# Variants of a nanobody designed against a Parcubacteria acylphosphatase

The starting design was a nanobody (VHH) of 121 residues, modelled with all three complementarity-determining regions (CDRs) and part of its framework against an acylphosphatase from the Parcubacteria group.

Target sequence: MIKRVTLKISGLVQGVGYRYLAQREAKKRGFVGYIKNLADGSVELVAEGEEKNLKDFIQWCYNGVGPAQVQKIEENWSEATGNFDDFVIR

Starting nanobody sequence: ELQLVESGGGLVQAGGSLTVSCAASGSISSIDYLGWSRQAPGKERELVAEILDGSSIDYADTVKGRFTISRDNAKNTLYLQMNSLKPEDTAMYYCAADSYDPLTGGISDYWGQGTQVTVSG

A model of the two together, with the target as the first chain:
């Protein structure tokens, strides 16, 4: 089932390459959507794809990379819109 | 292993300008992410500026219009030109470089030890 998930990722996640690395991993996994920095220091990630694959991706996002230190990921699941054709950094 | 060394920090008067540099021990032409972040004492590290694959440049709102990120692939160096400096810009400035291998999912990330910028009012 194709789903949409909206993630708010909190912690030490800006200025450490997190958006770039997450974009590349999302593309590798075949997701479409976007990732952007929020003014409060968190990262918003919206992805559409197969639900089970999205759940695995969220675990990857939580484990972080390099200097990123993820404290919390808030998930909001919804129906896919089909309005994306790539995974982009905004 | 790529090593990053920041330099060019120092003491500068408010309203002044300073350029900090990040010298890489090897080629940066194949590095997909290059960026600057900063950390003031007692505060969390924050984004300053970054260059992402596909020529996307992003700035933190607090520095937009005053700071310019650039790179020189021939010298394997990333730059941050800082103009109209404010005491609030006082921080340790760090550069970062990241690469992602789409075939293996392998991640290579590098960062320096930082260069101190102090802006006095």
């Amino acid at each position: 089932m194709i789903k949409r998930v909206t993630l708010k990722i909190s912690g030490l996640v800006q200025g450490v390459g997190y958006r770039y690395l997450a974009q590349r991993e999302a593309k590798k996994r075949g997701f479409v959507g976007y990732i952007k920095n929020l003014a409060d220091g968190s990262v918003e990630l919206v992805a559409e794809g197969e639900e089970k694959n999205l759940k695995d991706f969220i675990q990857w996002c939580y484990n972080g990379v390099g200097p990123a230190q993820v404290q919390k990921i808030e998930e909001n699941w919804s129906e896919a819109t089909g309005n994306f054709d790539d995974f982009v950094i905004r | 292993e790529l090593q990053l060394v920041e330099s060019g920090g120092g003491l500068v008067q408010a309203g002044g300008s300073l350029t900090v540099s990040c010298a890489a021990s090897g080629s940066i032409s194949s590095i997909d992410y290059l960026g600057w972040s900063r950390q003031a004492p007692g505060k969390e590290r924050e984004l300053v500026a970054e260059i992402l694959d596909g020529s996307s440049i992003d700035y933190a709102d607090t520095v937009k219009g005053r700071f310019t990120i650039s790179r020189d692939n021939a010298k394997n160096t990333l730059y941050l030109q800082m103009n109209s400096l404010k005491p609030e810009d006082t921080a340790m400035y760090y550069c970062a470089a990241d690469s992602y291998d789409p075939l293996t999912g392998g991640i290579s990330d590098y960062w320096g030890q930082g260069t101190q910028v102090t802006v006095s009012g």

Residues were numbered sequentially along each chain, not by an antibody scheme. All structures and binding outcomes described here were predicted, and none was measured.

CDR1 and CDR3 of the binder lay against the target helix bearing Tyr20 and Leu21, with CDR3 also reaching the loop at Gly66 and Pro67. In CDR2, Glu50 and Asp58 formed salt bridges with target Arg19, and Asp53 paired with Arg24. Framework residues covered target Leu12 and Gly15.

1. Binder aspartate 53, the CDR2 partner of target Arg24, was changed to glutamate. Predicted affinity decreased relative to the starting design, which remained the running best. The variant could not be placed reliably on the target. Since the charge was preserved, the longer side chain may have been a poorer fit.

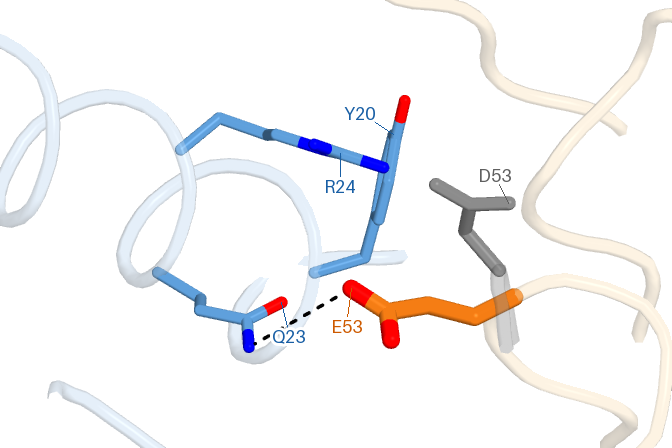
Aspartate 53 to glutamate beside target Tyr20, Gln23 and Arg24, with the old side chain gray, the new one orange and target residues blue. Here and below, any dashes link polar atoms that lie close in one sampled model; some don't hold up in repeat predictions, and the text doesn't count them.

2. Two binder changes were combined: aspartate 32 to leucine in CDR1 and glycine 105 to aspartate in CDR3. Asp32 had hydrogen-bonded to and rested on target Tyr20, while Gly105 had only grazed Lys28. The pair was predicted to diminish binding greatly. No dependable structure emerged, and the loss could not be assigned to either change alone.

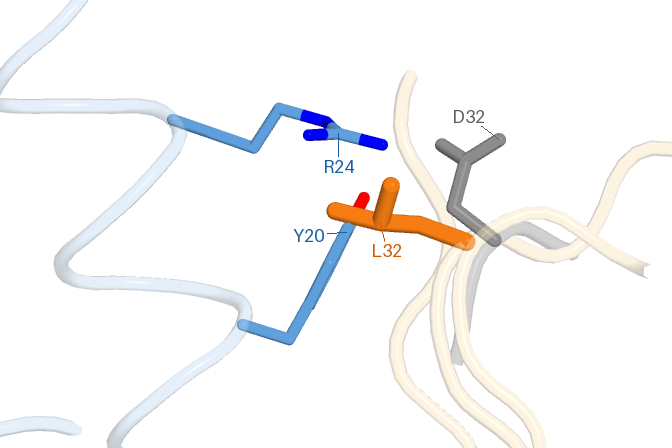
Aspartate 32 to leucine, overlaid on the earlier design's pose, near target Tyr20 and Arg24.

3. In CDR3, aspartate 109 was changed to methionine. The aspartate had hydrogen-bonded to the backbone of target Gly66 and leaned on Pro67. By the model, this design was less likely to bind. Its placement was uncertain, but a long nonpolar side chain may have suited the exposed backbone of this loop less well than a short polar one.

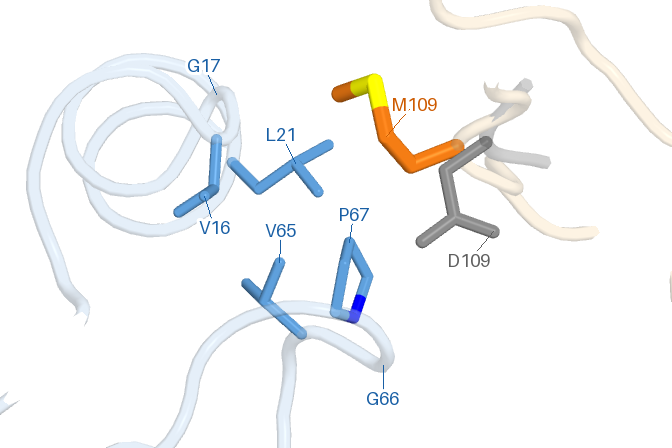
Aspartate 109 to methionine, with target residues including Val65, Gly66 and Pro67.

4. This design changed leucine 52 to isoleucine in CDR2 and tyrosine 100 to histidine in CDR3. Leu52 had touched target Ile89, and Tyr100 had stretched across Tyr20, Leu21, Arg24 and Glu25, hydrogen-bonding to the last. Together the changes were predicted to be deleterious. The complex was poorly defined. Histidine's shorter reach was a plausible cause, although its effect was not separated from that of the isoleucine.

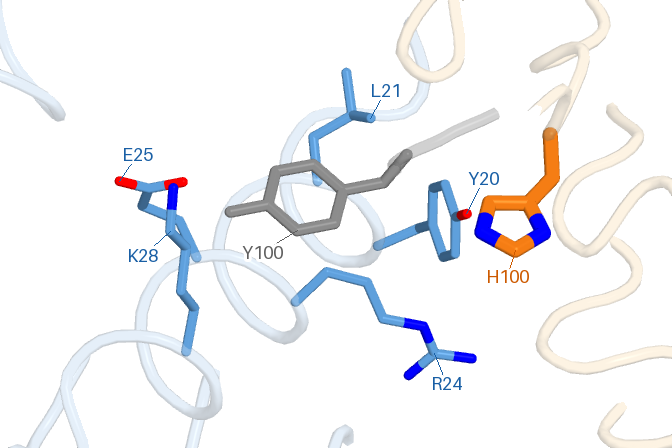
Tyrosine 100 to histidine, superimposed on the earlier pose, with target Tyr20, Leu21, Arg24 and Glu25.

5. Aspartate 98 in CDR3, which lay against target Tyr20 and Leu21, was changed to isoleucine. Predicted affinity increased greatly, and this design became the running best. Ile98 nestled against target Val16 and Leu21, while binder Asp109 lost its hydrogen bond to Gly66 and binder Trp111 left Pro67. Burying a charge without a partner is costly, so the gain probably came from giving a hydrophobic patch a matching side chain.

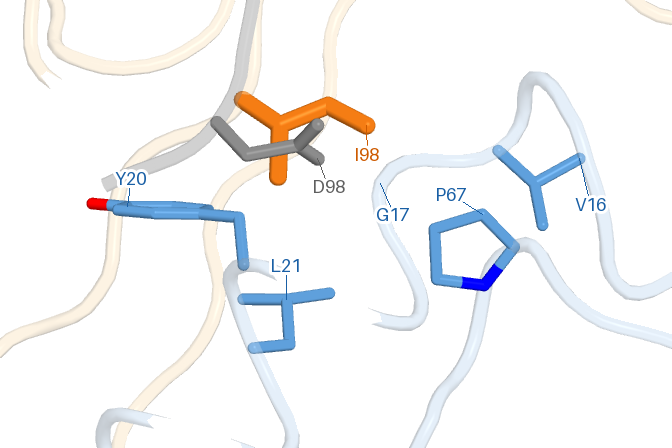
Aspartate 98 to isoleucine among target Val16, Tyr20, Leu21 and Pro67.

6. With Ile98 carried forward, tyrosine 33 in CDR1 was changed to arginine. The tyrosine had covered target Gly17 and Tyr20. The resulting design was far less likely to bind, by the model, and had no well-defined bound position. A flat ring can lie close to the surface that a glycine leaves open, and a flexible cation near target Arg19 was probably a poor substitute.

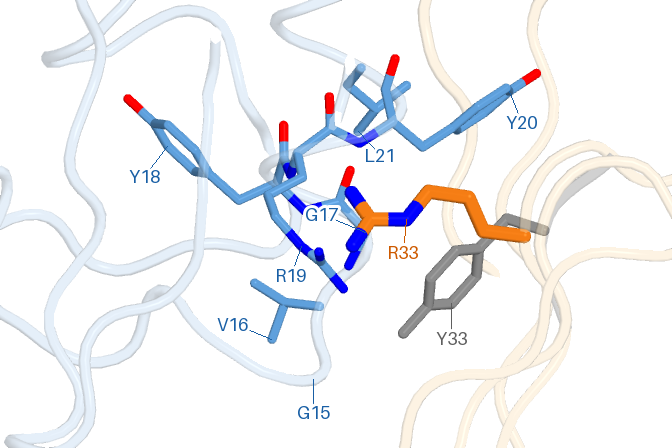
Tyrosine 33 to arginine, overlaid on the earlier pose, with target residues including Gly17, Arg19 and Tyr20.

7. Binder tyrosine 100 was changed to valine. In the running best it had contacted target Tyr20, Leu21, Arg24 and Glu25, with a hydrogen bond to Glu25 and a backbone hydrogen bond to Tyr20. A large decrease in predicted affinity followed. Val100 reached only Arg24, which lost its salt bridges to binder Asp32 and Asp53, although binder Ile98 and Trp111 gained contact with Pro67. Valine was presumably too short to span the helix face, and it had no hydroxyl for Glu25.

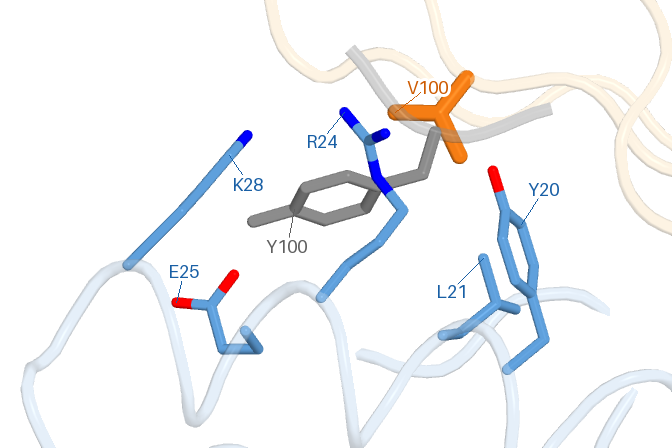
Tyrosine 100 to valine, facing target Tyr20, Leu21, Arg24 and Glu25.

8. Aspartate 32 in CDR1, which in the running best touched target Tyr20 and formed a salt bridge with Arg24, was changed to glycine. The change was predicted to boost binding, making this design the running best. Gly32 only brushed Tyr20, but binder Leu52 now also met that ring. Removing the side chain may have let the neighbouring loops settle around Tyr20, outweighing the lost salt bridge.

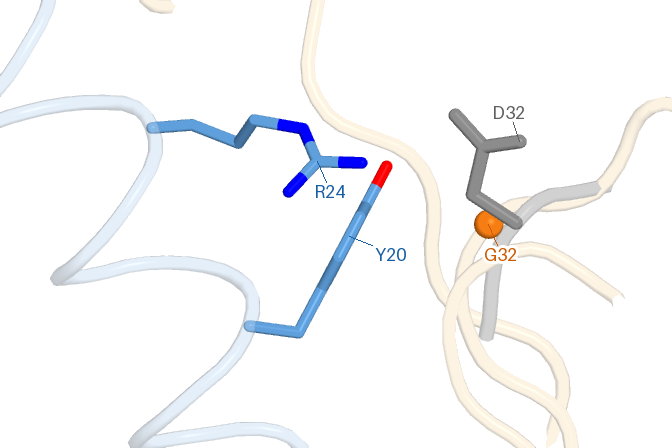
Aspartate 32 to glycine beside target Tyr20 and Arg24.

9. In the binder carrying Gly32 and Ile98, isoleucine 107 was changed to threonine. This CDR3 residue had rested on target Leu21. Predicted affinity decreased. Thr107 still touched Leu21, but binder Tyr100 no longer lay closely against Glu25. The smaller, more polar threonine probably made a poorer cover for the leucine.

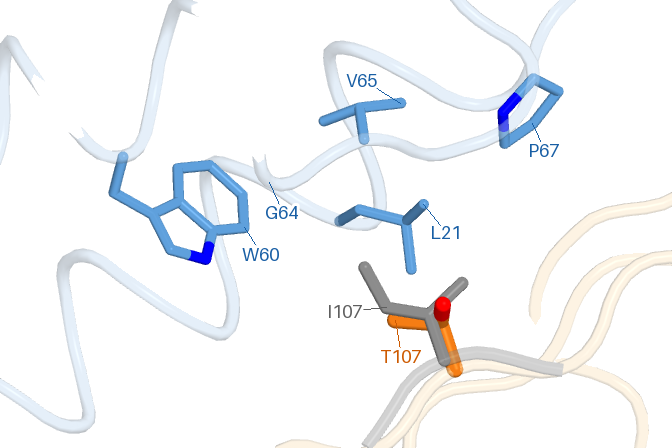
Isoleucine 107 to threonine, with target Leu21, Trp60, Gly64, Val65 and Pro67.

10. Binder aspartate 109, by now in contact only with target Pro67, was changed to phenylalanine. This was predicted to be strongly deleterious. The ring reached target Leu21, Val65, Gly66 and Pro67, and binder Trp111 also met Pro67. However, binder Ile98 shifted from Val16 to Tyr20, Tyr100 lost Leu21, and framework Glu44 lost Leu12. The bulky ring seemed to have made its contacts at the expense of better ones nearby.

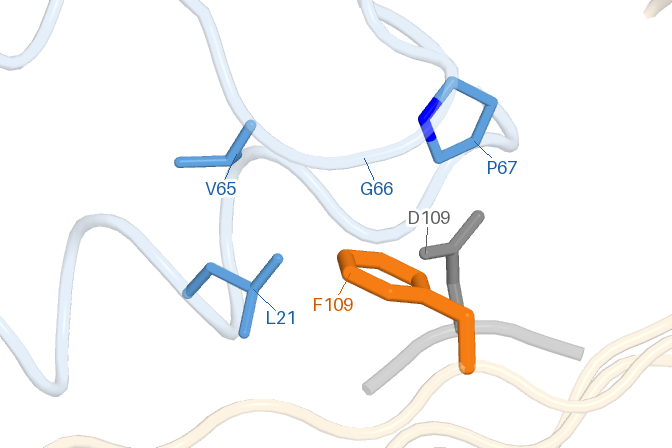
Aspartate 109 to phenylalanine, with target Leu21, Val65, Gly66 and Pro67.

11. Glycine 32 in CDR1, in marginal contact with target Tyr20, was changed to tyrosine. By the model, the design was much less likely to bind. Its contacts could not be determined, but crowding near Tyr20 would agree with the earlier preference for glycine over aspartate.

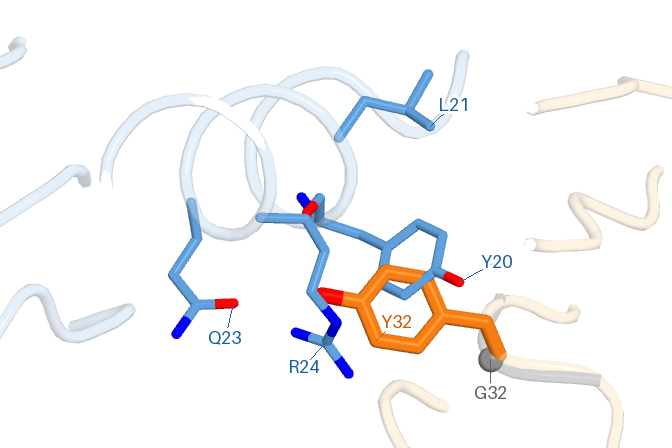
Glycine 32 to tyrosine, superimposed on the earlier pose, near target Tyr20, Leu21, Gln23 and Arg24.

12. Binder isoleucine 98, which in the running best sat among target Val16, Leu21 and Pro67, was changed to valine. The change was predicted to be about neutral, and the running best kept isoleucine. Val98 touched Tyr20 and Leu21, while binder Tyr33 picked up Val16. The patch apparently accepted either branched hydrophobic residue.

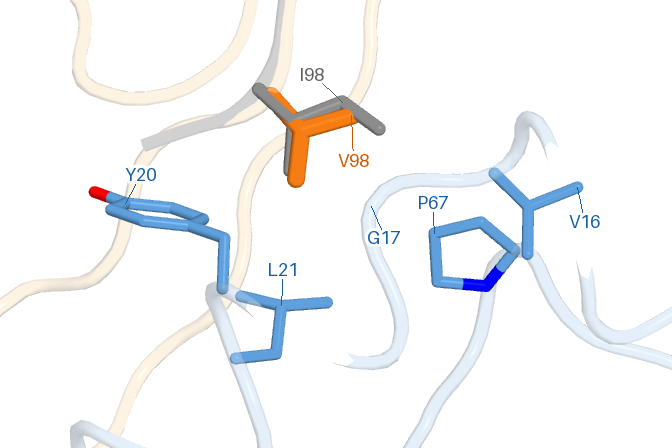
Isoleucine 98 to valine among target Val16, Tyr20, Leu21 and Pro67.

13. The next design changed the same isoleucine 98 to asparagine, again at the contact with target Val16, Leu21 and Pro67. Predicted affinity decreased sharply. Like valine, Asn98 touched Tyr20 and Leu21, and binder Tyr33 reached Val16. In addition, binder Glu44 left Leu12 and Tyr100 lost its backbone hydrogen bond to Tyr20. Because valine and asparagine had the same target neighbours, the difference probably lay in the cost of burying a polar amide.

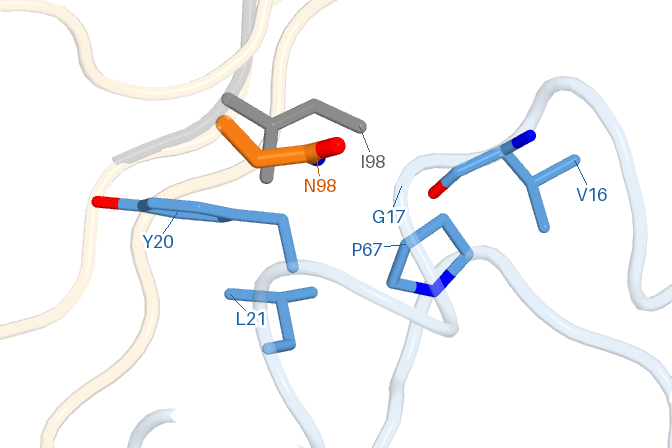
Isoleucine 98 to asparagine, with target Val16, Tyr20, Leu21 and Pro67.

14. Within CDR3, isoleucine 98 to asparagine was combined with tyrosine 100 to glycine. Ile98 had contacted target Val16, Leu21 and Pro67, and Tyr100 the helix face from Tyr20 to Glu25. The combination was predicted to diminish binding severely, and no reliable complex was obtained. Asparagine alone had already caused a large loss, so the added cost of removing the ring was unclear.

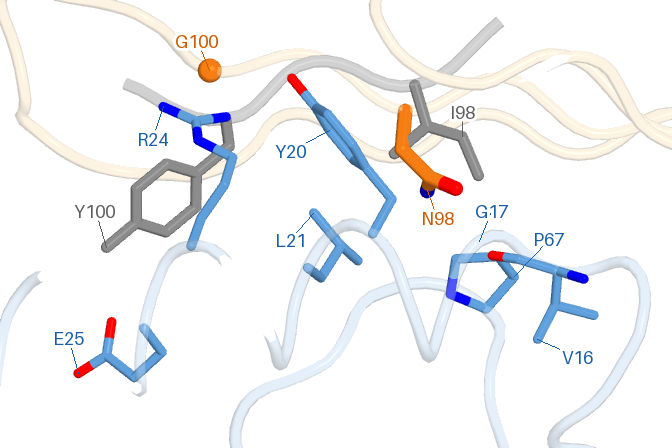
Isoleucine 98 to asparagine and tyrosine 100 to glycine, with target residues including Val16, Tyr20, Leu21, Arg24 and Glu25.

15. Glycine 105 in CDR3, which had skimmed target Glu25 and Lys28, was changed to lysine. The model rated this design far less likely to bind. Lys105 found no lasting partner on the target. Binder Tyr100 lost both its packing and its hydrogen bond with Glu25, and Glu44 lost Leu12, while binder Tyr33, Glu50 and Asp53 gained contacts with target Gly15, Asn37 and Tyr20, respectively. The loop may have needed glycine's flexibility, or the new charge may have been repelled by Lys28.

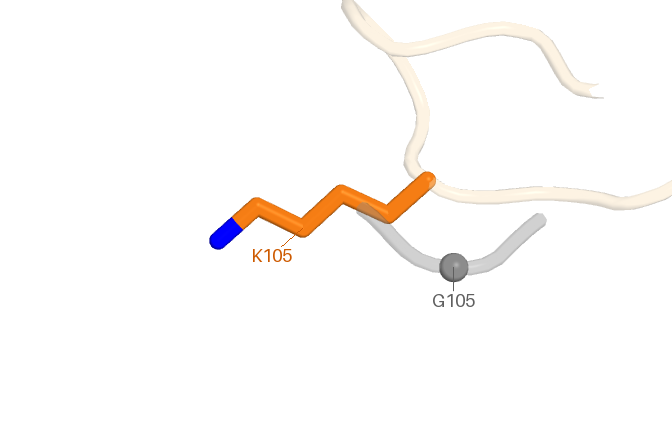
Glycine 105 to lysine, with the old binder overlaid on the new pose and no target residue near enough to be drawn.

16. This design changed binder tyrosine 33 to serine and tyrosine 100 to lysine. The first ring had covered target Gly17 and Tyr20, and the second Tyr20, Leu21, Arg24 and Glu25. Predicted affinity decreased greatly, and the binder's position was left uncertain. Losing the aromatic cover around Tyr20 was a likely reason, though the share of each change was unknown.

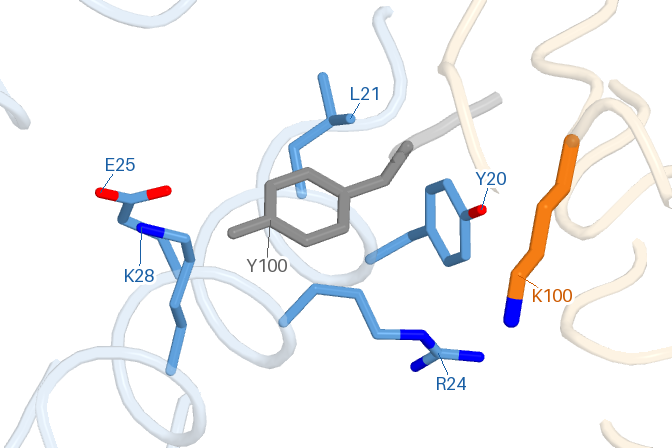
Tyrosine 100 to lysine, overlaid on the earlier pose, with target Tyr20, Leu21, Arg24 and Glu25.

17. Binder aspartate 109, lying against target Pro67, was changed to isoleucine. The prediction was strongly deleterious. Ile109 touched Gly66 and Pro67, while binder Ile98 and Trp111 both left target Val16, gaining Tyr20 and Pro67, respectively. As with phenylalanine, a hydrophobic residue here appeared to disturb the packing around Val16.

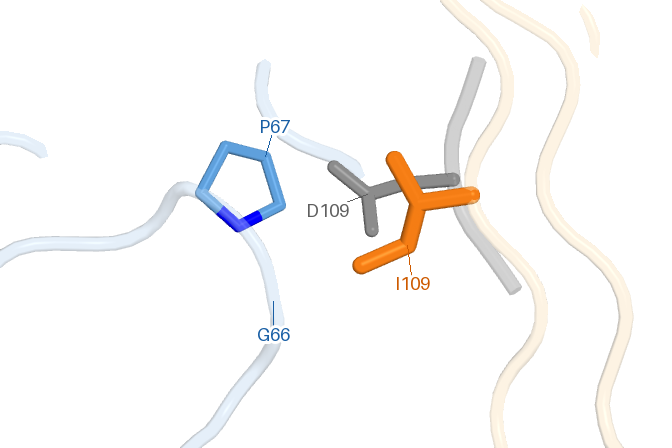
Aspartate 109 to isoleucine beside target Gly66 and Pro67.

18. In CDR2, leucine 52 to isoleucine was combined with aspartate 53 to serine. Leu52 had touched target Tyr20 and Ile89, and Asp53 had formed a salt bridge with Arg24. Predicted affinity increased, and the design became the running best. Ile52 kept the leucine's contacts and added Arg19, while Ser53 made a backbone hydrogen bond with Arg24. Binder Ile98, Ile107 and Trp111 gained target Tyr20, Gly66 and Pro67, respectively. A closer overall fit may have outweighed the lost salt bridge, but neither change could be credited alone.

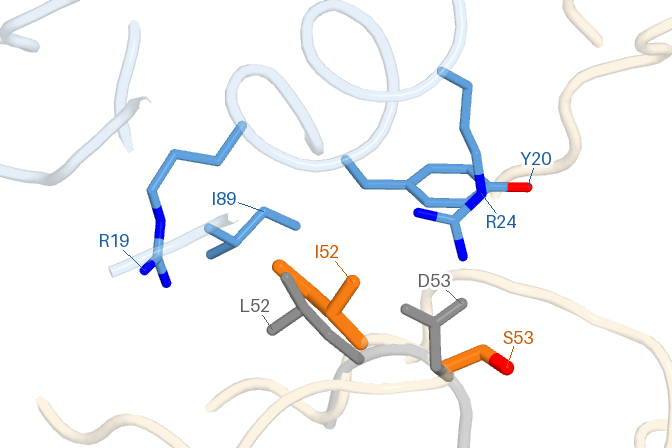
Leucine 52 to isoleucine and aspartate 53 to serine, with target Arg19, Tyr20, Arg24 and Ile89.

Design 18 was the best overall and, by the model, far more likely to bind than the starting design. It carried Gly32, Ile52, Ser53 and Ile98, and its interface was predicted with confidence.

Final nanobody sequence: ELQLVESGGGLVQAGGSLTVSCAASGSISSIGYLGWSRQAPGKERELVAEIISGSSIDYADTVKGRFTISRDNAKNTLYLQMNSLKPEDTAMYYCAAISYDPLTGGISDYWGQGTQVTVSG

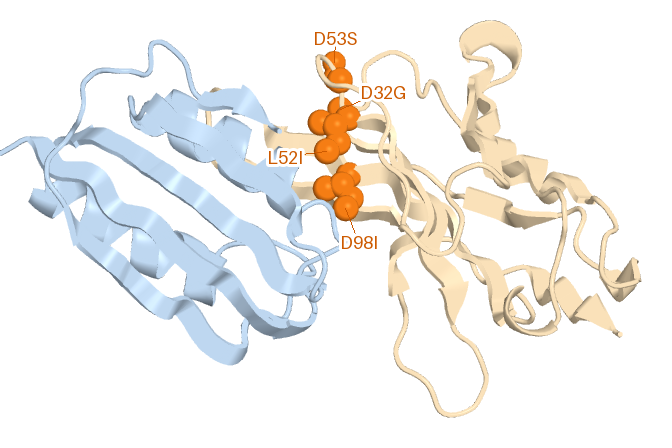
The whole final complex, with the target pale blue, the binder pale orange and side chains that differ from the start as orange spheres.

For this target, the predictions favored a binder that covered Val16, Tyr20 and Leu21 with well-fitted hydrophobic and aromatic side chains. On the binder, that meant isoleucine or valine at 98, tyrosine at 33, isoleucine rather than threonine at 107, and a tyrosine at 100 that spanned the helix and hydrogen-bonded to target Glu25. Around this core they favored glycine at 32 and 105, aspartate at 109, and the Ile52 and Ser53 pair. Binder Glu50 and Asp58 retained their salt bridges to target Arg19, although neither was varied.

The predictions disfavored aspartate or asparagine at binder position 98, replacement of either tyrosine, bulk at 32 or 105, and hydrophobic residues at 109. Extra contacts were not a dependable guide: phenylalanine at 109 touched more of the target yet greatly lowered predicted affinity, whereas designs 8 and 18 each gave up a salt bridge to target Arg24 and were predicted to bind better.